# A nanobody against a Burkholderia type VI secretion protein

A histidine, set between a glycine and a proline in a loop, marks the site addressed on this Burkholderia type VI secretion protein. Neighboring helices add aromatic and aliphatic side chains to the surface. The binder is a nanobody of 118 residues. Every structure and outcome described here is computed, and none rests on a binding measurement.

Target sequence, which may be one domain of the protein: MKGRSSLVVCLGLVLLGMSGCSSTSTSTSPTQSAARAAVDGARAAYAAGDYGRTIAILGRAREIDGADVDTQVAAHKLLAFSYCVTNRVATCRAEFSKILDLNPRFELSPAEKGHPIWGPAFETARRRHASAS

Starting nanobody: QVQLQESGGGLVQAGGSLRLSCAASGTTSSIFFMGWYRQAPGKERELVAGITSGGITNYADSVKSRFTISRDNAKNTVYLQMNSLKPEDTAVYYCAALLKGNPGKWYWGQGTQVTVSS

Co-folded model of the target and the binder:
């Protein structure tokens, strides 16, 4: 039952030990998997209008800090939106600042930019982030 | 619950004008924001113009000085006066609203087609 061997490998050891390449890994770390699950649960809470639950899920999910950049950005964007629409605009701007620390070229989508609360909050965070360099 | 009814779209020659209207009904909550978004084929939906209940306006750069948004709070109605229309203004125009009680939830109209011929 070893018809599934190597094909393409750059790291790790294979049976032949050569080339140093393994199949593209499909395993995701437990931290990355848990972080994605937290973001997915928070996104569902956000879509239901439960901004308090969105904040609670993401606030307890320590695994997000160890996840990839895209997962961290998605989490902080949901936090920013939730804080902005629950009258915590300064905290909303702080979440946008965390996004800009992770990706200085981050932009809200054209549809997102037009929101009368988080649109201006993001632009303020961008200006402050640019001037703090 | 909130229903948005657009009117005023149509076909017009470049340089012409149209006036869009959108009336909101079906709510007793304060409508904190009303505006217009548009989506052209193959493009993302984008803000055109918006106005808060306090009268603060926001316009896309591409329409500044040509379009004017206004609002009749007593009728829960928003208007978009579109002057000096260009072929690139061709799109489906959607009315959008946010209620004060849940400013994270967008309400959308069905959309009205605006077509600007050369």
């Amino acid at each position: 039952m070893k018809g599934r061997s190597s094909l393409v490998v750059c790291l790790g050891l294979v049976l032949l030990g050569m080339s140093g390449c393994s199949s593209t890994s499909t395993s995701t770390s437990p931290t990355q998997s848990a972080a994605r699950a937290a973001v997915d649960g928070a996104r569902a809470a956000y879509a239901a209008g439960d901004y308090g639950r969105t904040i609670a899920i993401l606030g307890r999910a320590r695994e997000i800090d160890g996840a990839d950049v895209d997962t961290q950005v998605a989490a902080h964007k949901l936090l920013a939106f939730s804080y902005c629409v629950t009258n915590r605009v300064a905290t909303c701007r702080a979440e946008f600042s965390k996004i800009l620390d992770l990706n200085p070229r981050f932009e809200l989508s054209p549809a997102e930019k037009g929101h009368p609360i988080w649109g201006p909050a993001f632009e303020t965070a961008r200006r402050r982030h640019a001037s703090a360099s | 619950q909130v229903q948005l009814q657009e009117s005023g779209g149509g076909l017009v020659q470049a340089g012409g004008s149209l006036r869009l209207s959108c009336a909101a009904s079906g709510t007793t909550s304060s409508i904190f924001f009303m505006g217009w978004y548009r989506q052209a084929p193959g493009k993302e939906r984008e803000l055109v113009a918006g106005i808060t209940s306090g009268g603060i306006t926001n316009y896309a750069d591409s329409v500044k000085s040509r379009f004017t948004i206004s609002r009749d709070n007593a009728k829960n109605t928003v208007y978009l006066q579109m002057n000096s229309l260009k072929p690139e203004d061709t799109a489906v125009y959607y009315c959008a609203a946010l209620l004060k009680g849940n400013p994270g939830k967008w309400y959308w109209g069905q959309g009205t087609q605006v077509t600007v011929s050369s």

Numbering runs sequentially along each chain and follows no antibody scheme. Each variant is built on, and compared with, the best design so far, called the working design. All substitutions are in the nanobody.

In the starting model, CDR1 residues Phe32 and Phe33 rest on target Pro116, and Phe32 also reaches target Ile117. In CDR3, Leu98, Pro103 and Trp106 gather around target His115, while Asn102 hydrogen-bonds to target Tyr51. Framework residues Tyr37, Glu44, Arg45 and Leu47 meet target Pro110, Ala111 and Gly114.

## CDR1 and CDR3 around target His115 and Pro116

The first variant combines p.Phe32Tyr, p.Phe33Tyr and p.Pro103Arg, and it underperforms by a wide margin in silico. No reliable pose emerges, so the new contacts are unknown. Nanobody Pro103 normally lies against target Val85 and Ile117, and its backbone hydrogen-bonds to target His115. A charged arginine may suit that nonpolar patch poorly, although its effect cannot be separated from those of the tyrosines.

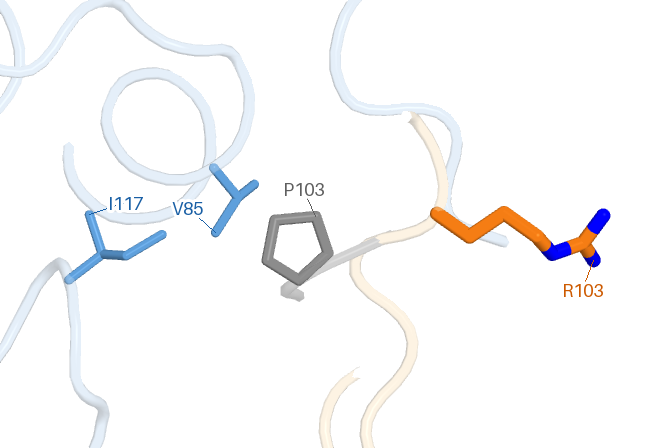
Substitution p.Pro103Arg is laid onto the earlier pose near target Val85 and Ile117, with the old side chain gray, the new one orange and target residues blue. Throughout, dashed lines are the polar contacts of just the one model drawn; the description keeps to bonds found in a majority of the models.

With p.Phe32Tyr, p.Phe33Leu and p.Pro103Met, the modelled interaction gets much weaker. The nanobody again lacks a dependable placement. Leucine removes an aromatic ring that covers target Pro116, and methionine puts a long, flexible chain where the rigid proline meets target Val85 and Ile117. Both are nonpolar, so preserving hydrophobic character is apparently not enough in this combination.

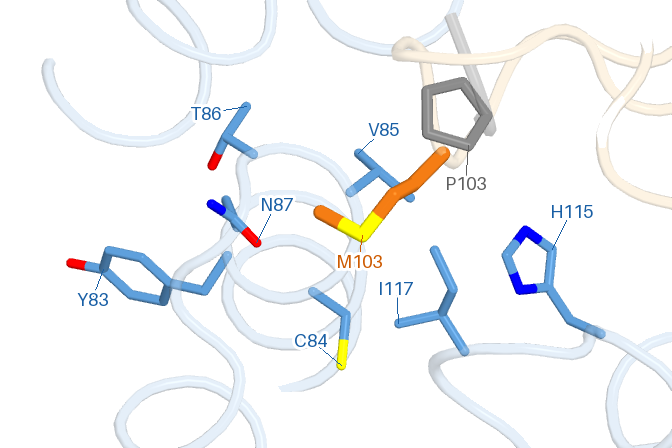
Substitution p.Pro103Met is overlaid on the earlier pose, with target residues including Val85, His115 and Ile117.

The set p.Phe33Met, p.Leu98Thr and p.Trp106Tyr is computed to be strongly unfavorable. Its docking is too uncertain to interpret. The original side chains together enclose target His115 and Pro116, and each replacement is smaller or less rigid. Loosening that enclosure from several sides is a plausible cause.

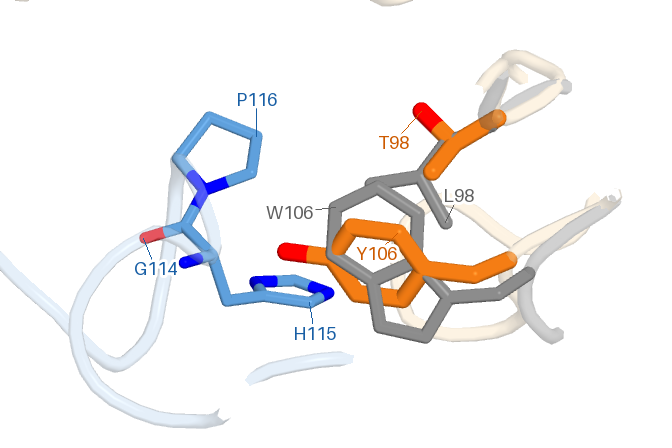
Substitutions p.Trp106Tyr and p.Leu98Thr are overlaid on the earlier pose beside target Gly114, His115 and Pro116.

A variant carrying p.Phe33Trp, p.Leu98Gly and p.Pro103Phe is expected to be a much weaker binder. It settles into no trustworthy pose. Glycine deletes the side chain that covers target His115 and Pro116, while the other substitutions add bulk at target Pro116 and Val85. A cavity, crowding or both could be responsible.

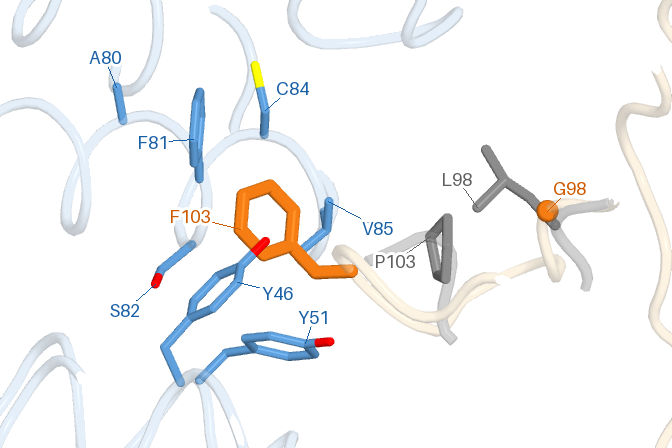
Substitutions p.Pro103Phe and p.Leu98Gly are overlaid on the earlier pose, with target residues including Tyr46, Tyr51 and Val85.

## CDR3 at the target's helices

For p.Gly104Val, p.Lys105Arg and p.Trp106Tyr together, the predicted effect is negative. Nanobody Gly104 only grazes the target, whereas Val104 packs against a pocket formed by target Tyr46, Tyr51, Val85 and Trp118. Nanobody Arg105 brushes target Ala47 instead of Tyr51, and Tyr106 makes only glancing contact with the His115 loop. Nanobody Asn102 also loses its hydrogen bond to target Tyr51, and Pro103 leaves target Ile117. The branched valine may fill the pocket at the cost of displacing its neighbors, but it is not tested alone.

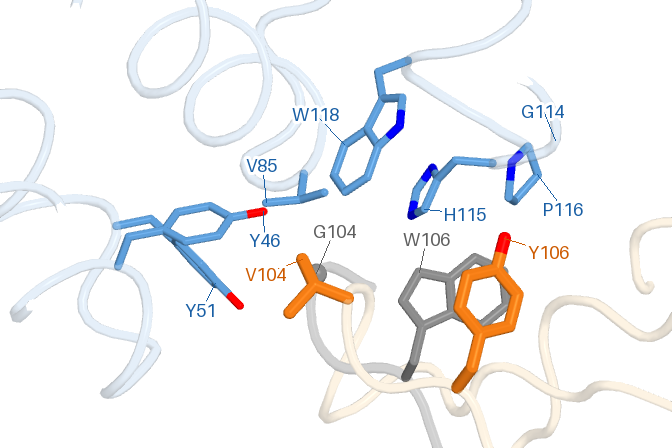
Substitutions p.Gly104Val and p.Trp106Tyr are shown with target Tyr46, Tyr51, Val85, His115 and Trp118.

Combining p.Phe33Tyr, p.Gly104Asp and p.Trp106Leu makes the modelled interaction far weaker. No convincing complex results. Aspartate would bring a charge into the largely nonpolar pocket beside target Val85 and Trp118, and leucine removes the ring lying against target His115. Either could contribute, as could the change in CDR1.

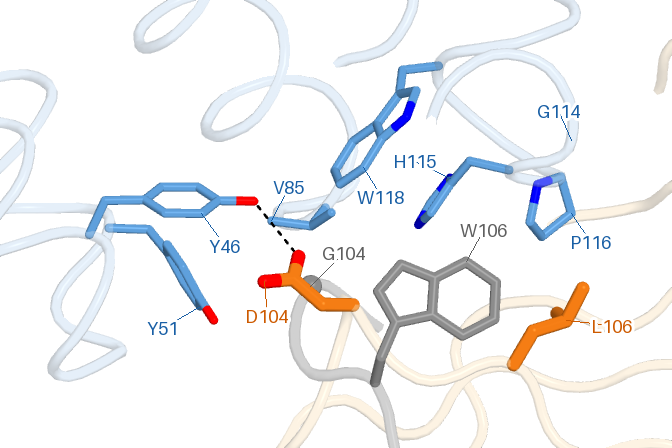
Substitutions p.Gly104Asp and p.Trp106Leu are shown with target Tyr51, Val85, His115 and Trp118.

## CDR2 and the CDR3 tip

On its own, p.Thr52Ser underperforms in silico. Neither side chain at this CDR2 position touches the target consistently, yet contacts shift elsewhere. Nanobody Tyr37 gains a hydrogen bond to the backbone of target Ala111, the Gly104 backbone gains one to target Tyr51, and Trp106 reaches target Pro116. Nanobody Pro103 loses target Ile117. These changes do not readily explain the outcome.

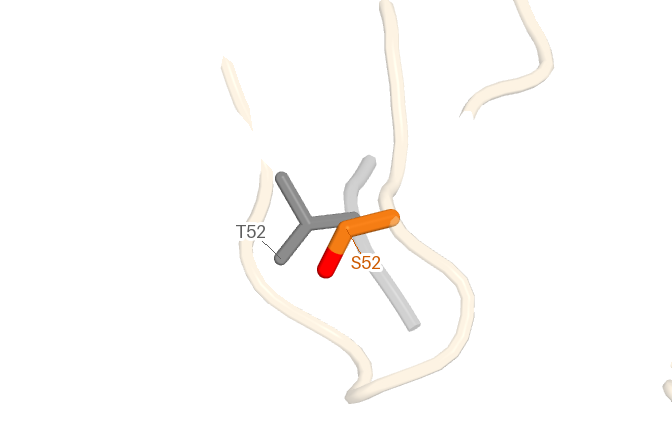
Substitution p.Thr52Ser is shown with no target residue close enough to be drawn.

When p.Thr52Ser is joined by p.Asn102Asp and p.Pro103Leu, the predicted effect is positive. Nanobody Asp102 keeps both the hydrogen bond and the packing with target Tyr51. Leu103 retains target Val85 and the backbone hydrogen bond to target His115, though not the contact with Ile117. Nanobody Trp106 adds target Pro116, while Tyr37 leaves target Ala111.

Because the serine alone is unfavorable, the gain probably involves the CDR3 pair. A carboxylate is a good acceptor for a tyrosine hydroxyl, and leucine suits a valine surface, but their shares are unresolved. All three substitutions enter the working design.

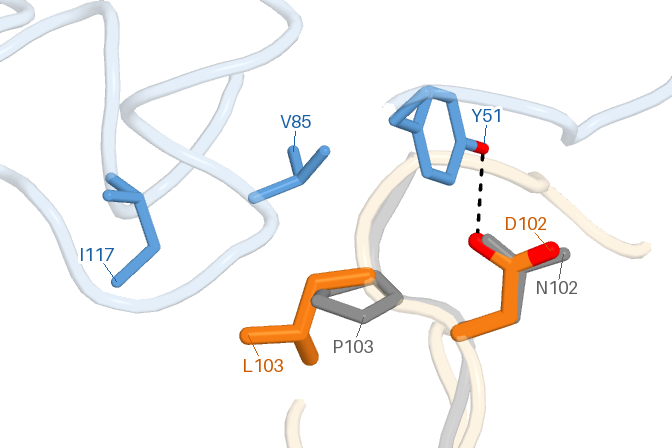
Substitutions p.Pro103Leu and p.Asn102Asp are shown with target Tyr51, Val85 and Ile117.

## The pocket at target Trp118 and its surroundings

The variant with p.Phe32Tyr, p.Gly104Ala and p.Trp106Tyr is expected to be a stronger binder. Nanobody Ala104 packs against target Tyr51, Val85 and Trp118, where glycine makes at most light contact, and Leu103 now reaches target Ile117. Tyr32 preserves the packing on target Pro116 and Ile117. Tyr106 stays on target His115 but gives up Pro116.

A methyl group may be enough to occupy the pocket without disturbing the loop, although no variant isolates it. Both tyrosines also appear in earlier unfavorable variants, which shows how a group of substitutions can hide acceptable ones. All three are carried forward.

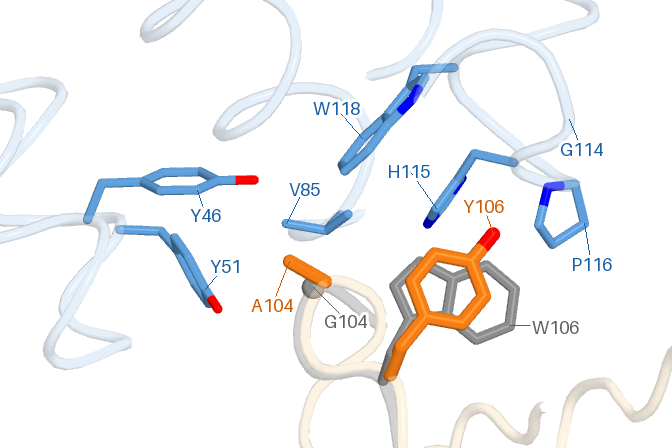
Substitutions p.Gly104Ala and p.Trp106Tyr are shown with target Tyr51, Val85, His115, Pro116 and Trp118.

The single substitution p.Gly101Arg is computed to be favorable. Neither glycine nor arginine holds a steady contact with the target here, so the contacts offer no explanation. Replacing glycine might restrict the motion of CDR3, but that is conjecture. Arg101 joins the working design.

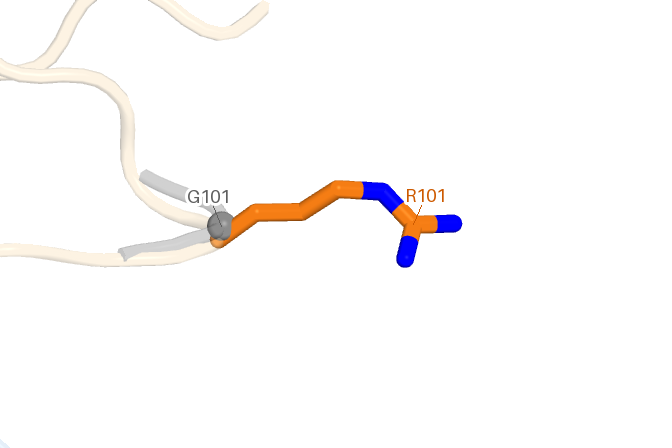
Substitution p.Gly101Arg is shown with no target residue near enough to appear.

## The CDR3 base at target His115 and Pro116

With p.Leu98Asn alone, the modelled interaction gets much weaker. Nanobody Leu98 packs against target His115 and Pro116, whereas the asparagine variant has no credible pose. The two side chains are similar in size, which suggests that nonpolar character matters here. An amide would be costly to bury without hydrogen-bond partners.

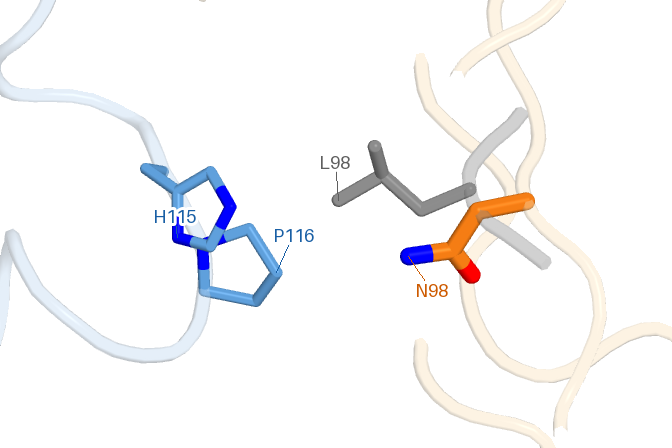
Substitution p.Leu98Asn is overlaid on the earlier pose beside target His115 and Pro116.

The substitution p.Leu98Val has a negative predicted effect. Valine makes no lasting contact with the target, so the packing on target His115 and Pro116 disappears. It is nonpolar but one carbon shorter, and probably cannot reach them. Taken with the larger loss for asparagine, this points to a need for both length and hydrophobicity.

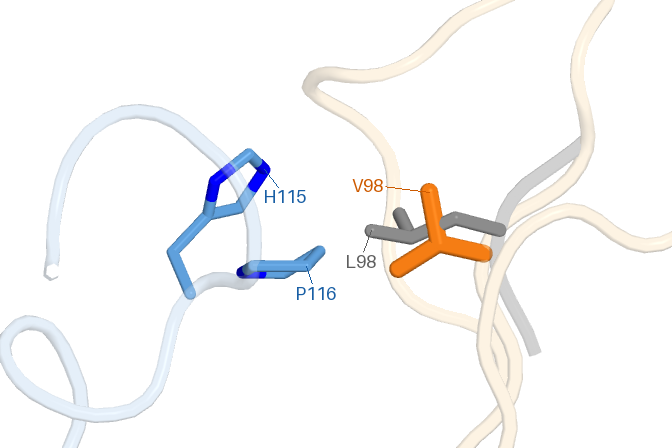
Substitution p.Leu98Val is shown beside target His115 and Pro116.

Together, p.Leu98Arg, p.Leu103Ser and p.Tyr106Leu underperform in silico. The nanobody adopts a different pose, in which its Arg98 forms a salt bridge with target Asp101. Nanobody Ser103 merely skims target Ala94 and Lys98, and Leu106 has no stable partner. All three positions lose their contact with target His115, and the new salt bridge apparently does not compensate for leaving that site.

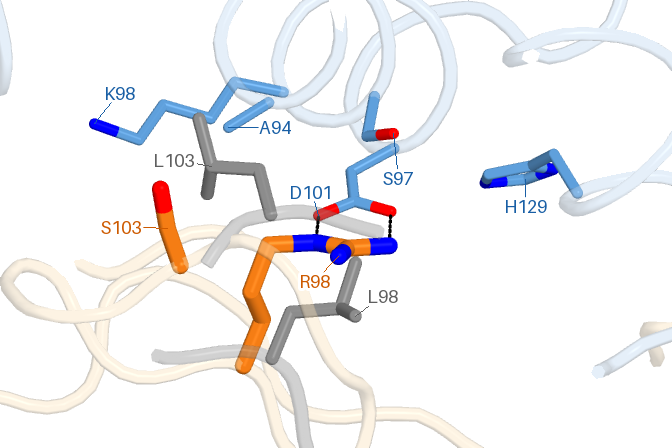
Substitutions p.Leu98Arg and p.Leu103Ser are shown with the old binder laid onto the new pose, near target Ala94, Lys98 and Asp101.

## The aromatic surfaces of the interface

Introducing p.Ala104Trp is computed to be highly unfavorable. The alanine's packing on target Tyr51, Val85 and Trp118 gives way to a complex that cannot be placed reliably. The indole is probably too large for the pocket, in keeping with the possible crowding by valine. The working design retains alanine.

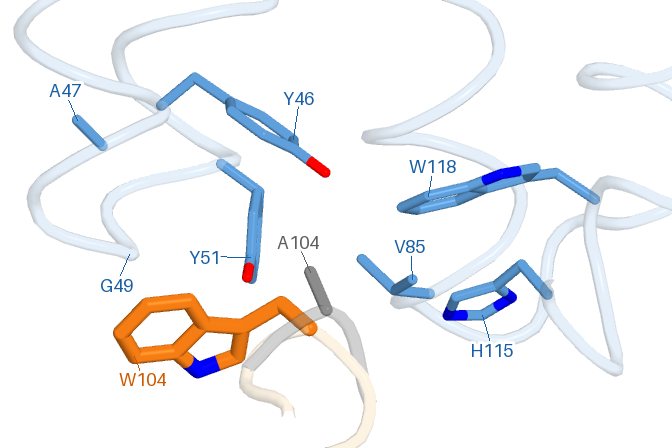
Substitution p.Ala104Trp is shown with target residues including Tyr46, Tyr51, Val85 and Trp118.

The combination of p.Phe33Tyr, p.Lys100Arg and p.Tyr106Leu is expected to give a far weaker binder. Nanobody Tyr33 still rests on target Pro116, but neighboring Tyr32 loses that contact. Position 100 stays clear of steady contact with either side chain, and Leu106 fails to maintain the packing on target His115. Thinner aromatic cover over the loop is a reasonable explanation, though the loss cannot be assigned to one substitution.

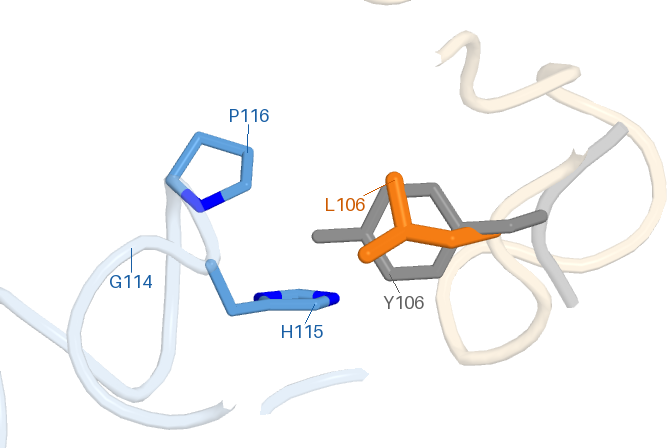
Substitution p.Tyr106Leu is shown beside target Gly114, His115 and Pro116.

## The resulting design

The best design overall carries p.Phe32Tyr, p.Thr52Ser, p.Gly101Arg, p.Asn102Asp, p.Pro103Leu, p.Gly104Ala and p.Trp106Tyr. It far outperforms the starting nanobody in silico, and its interface is predicted with confidence.

Final nanobody: QVQLQESGGGLVQAGGSLRLSCAASGTTSSIYFMGWYRQAPGKERELVAGISSGGITNYADSVKSRFTISRDNAKNTVYLQMNSLKPEDTAVYYCAALLKRDLAKYYWGQGTQVTVSS

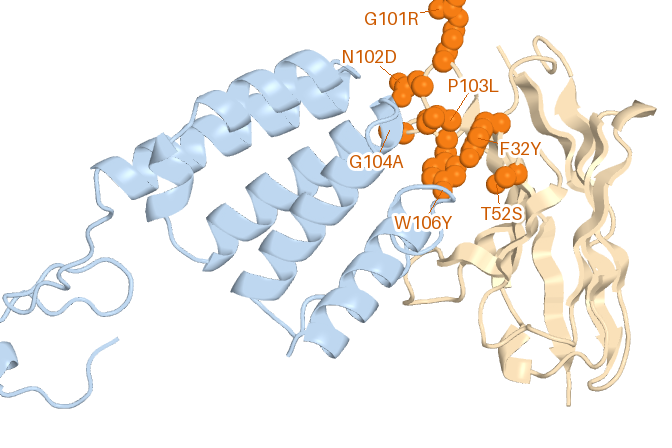
The whole final complex is shown with the target pale blue, the binder pale orange and side chains that differ from the start as orange spheres.

## What the predictions favor at this site

The predictions favor nonpolar and aromatic cover over target His115, Pro116 and Ile117. Nanobody Leu98 has the clearest support, since both a shorter and a polar replacement weaken the modelled interaction. Aromatic rings at nanobody positions 32, 33 and 106 complete the cover. Every variant that replaces Phe33 or puts leucine at 106 fares worse, though always alongside other substitutions. In the framework, Glu44 and Leu47 pack on target Pro110 and Gly114, and the Arg45 backbone hydrogen-bonds to that of target Ala111; these positions remain untested.

On the helical side, the favored nanobody has a hydrogen-bond partner for target Tyr51 at 102, here aspartate. Leucine at 103 lies on target Val85 and Ile117 and keeps the backbone hydrogen bond to target His115. A small nonpolar residue, alanine, occupies the pocket from 104. Arginine at 101 is favored for reasons the contacts do not reveal, while serine at 52 shows no benefit of its own.

The predictions argue against shortening or adding polarity to nanobody position 98 and against great bulk at 104. Less firmly, they disfavor charge at 103 or 104 and loss of the ring at 106.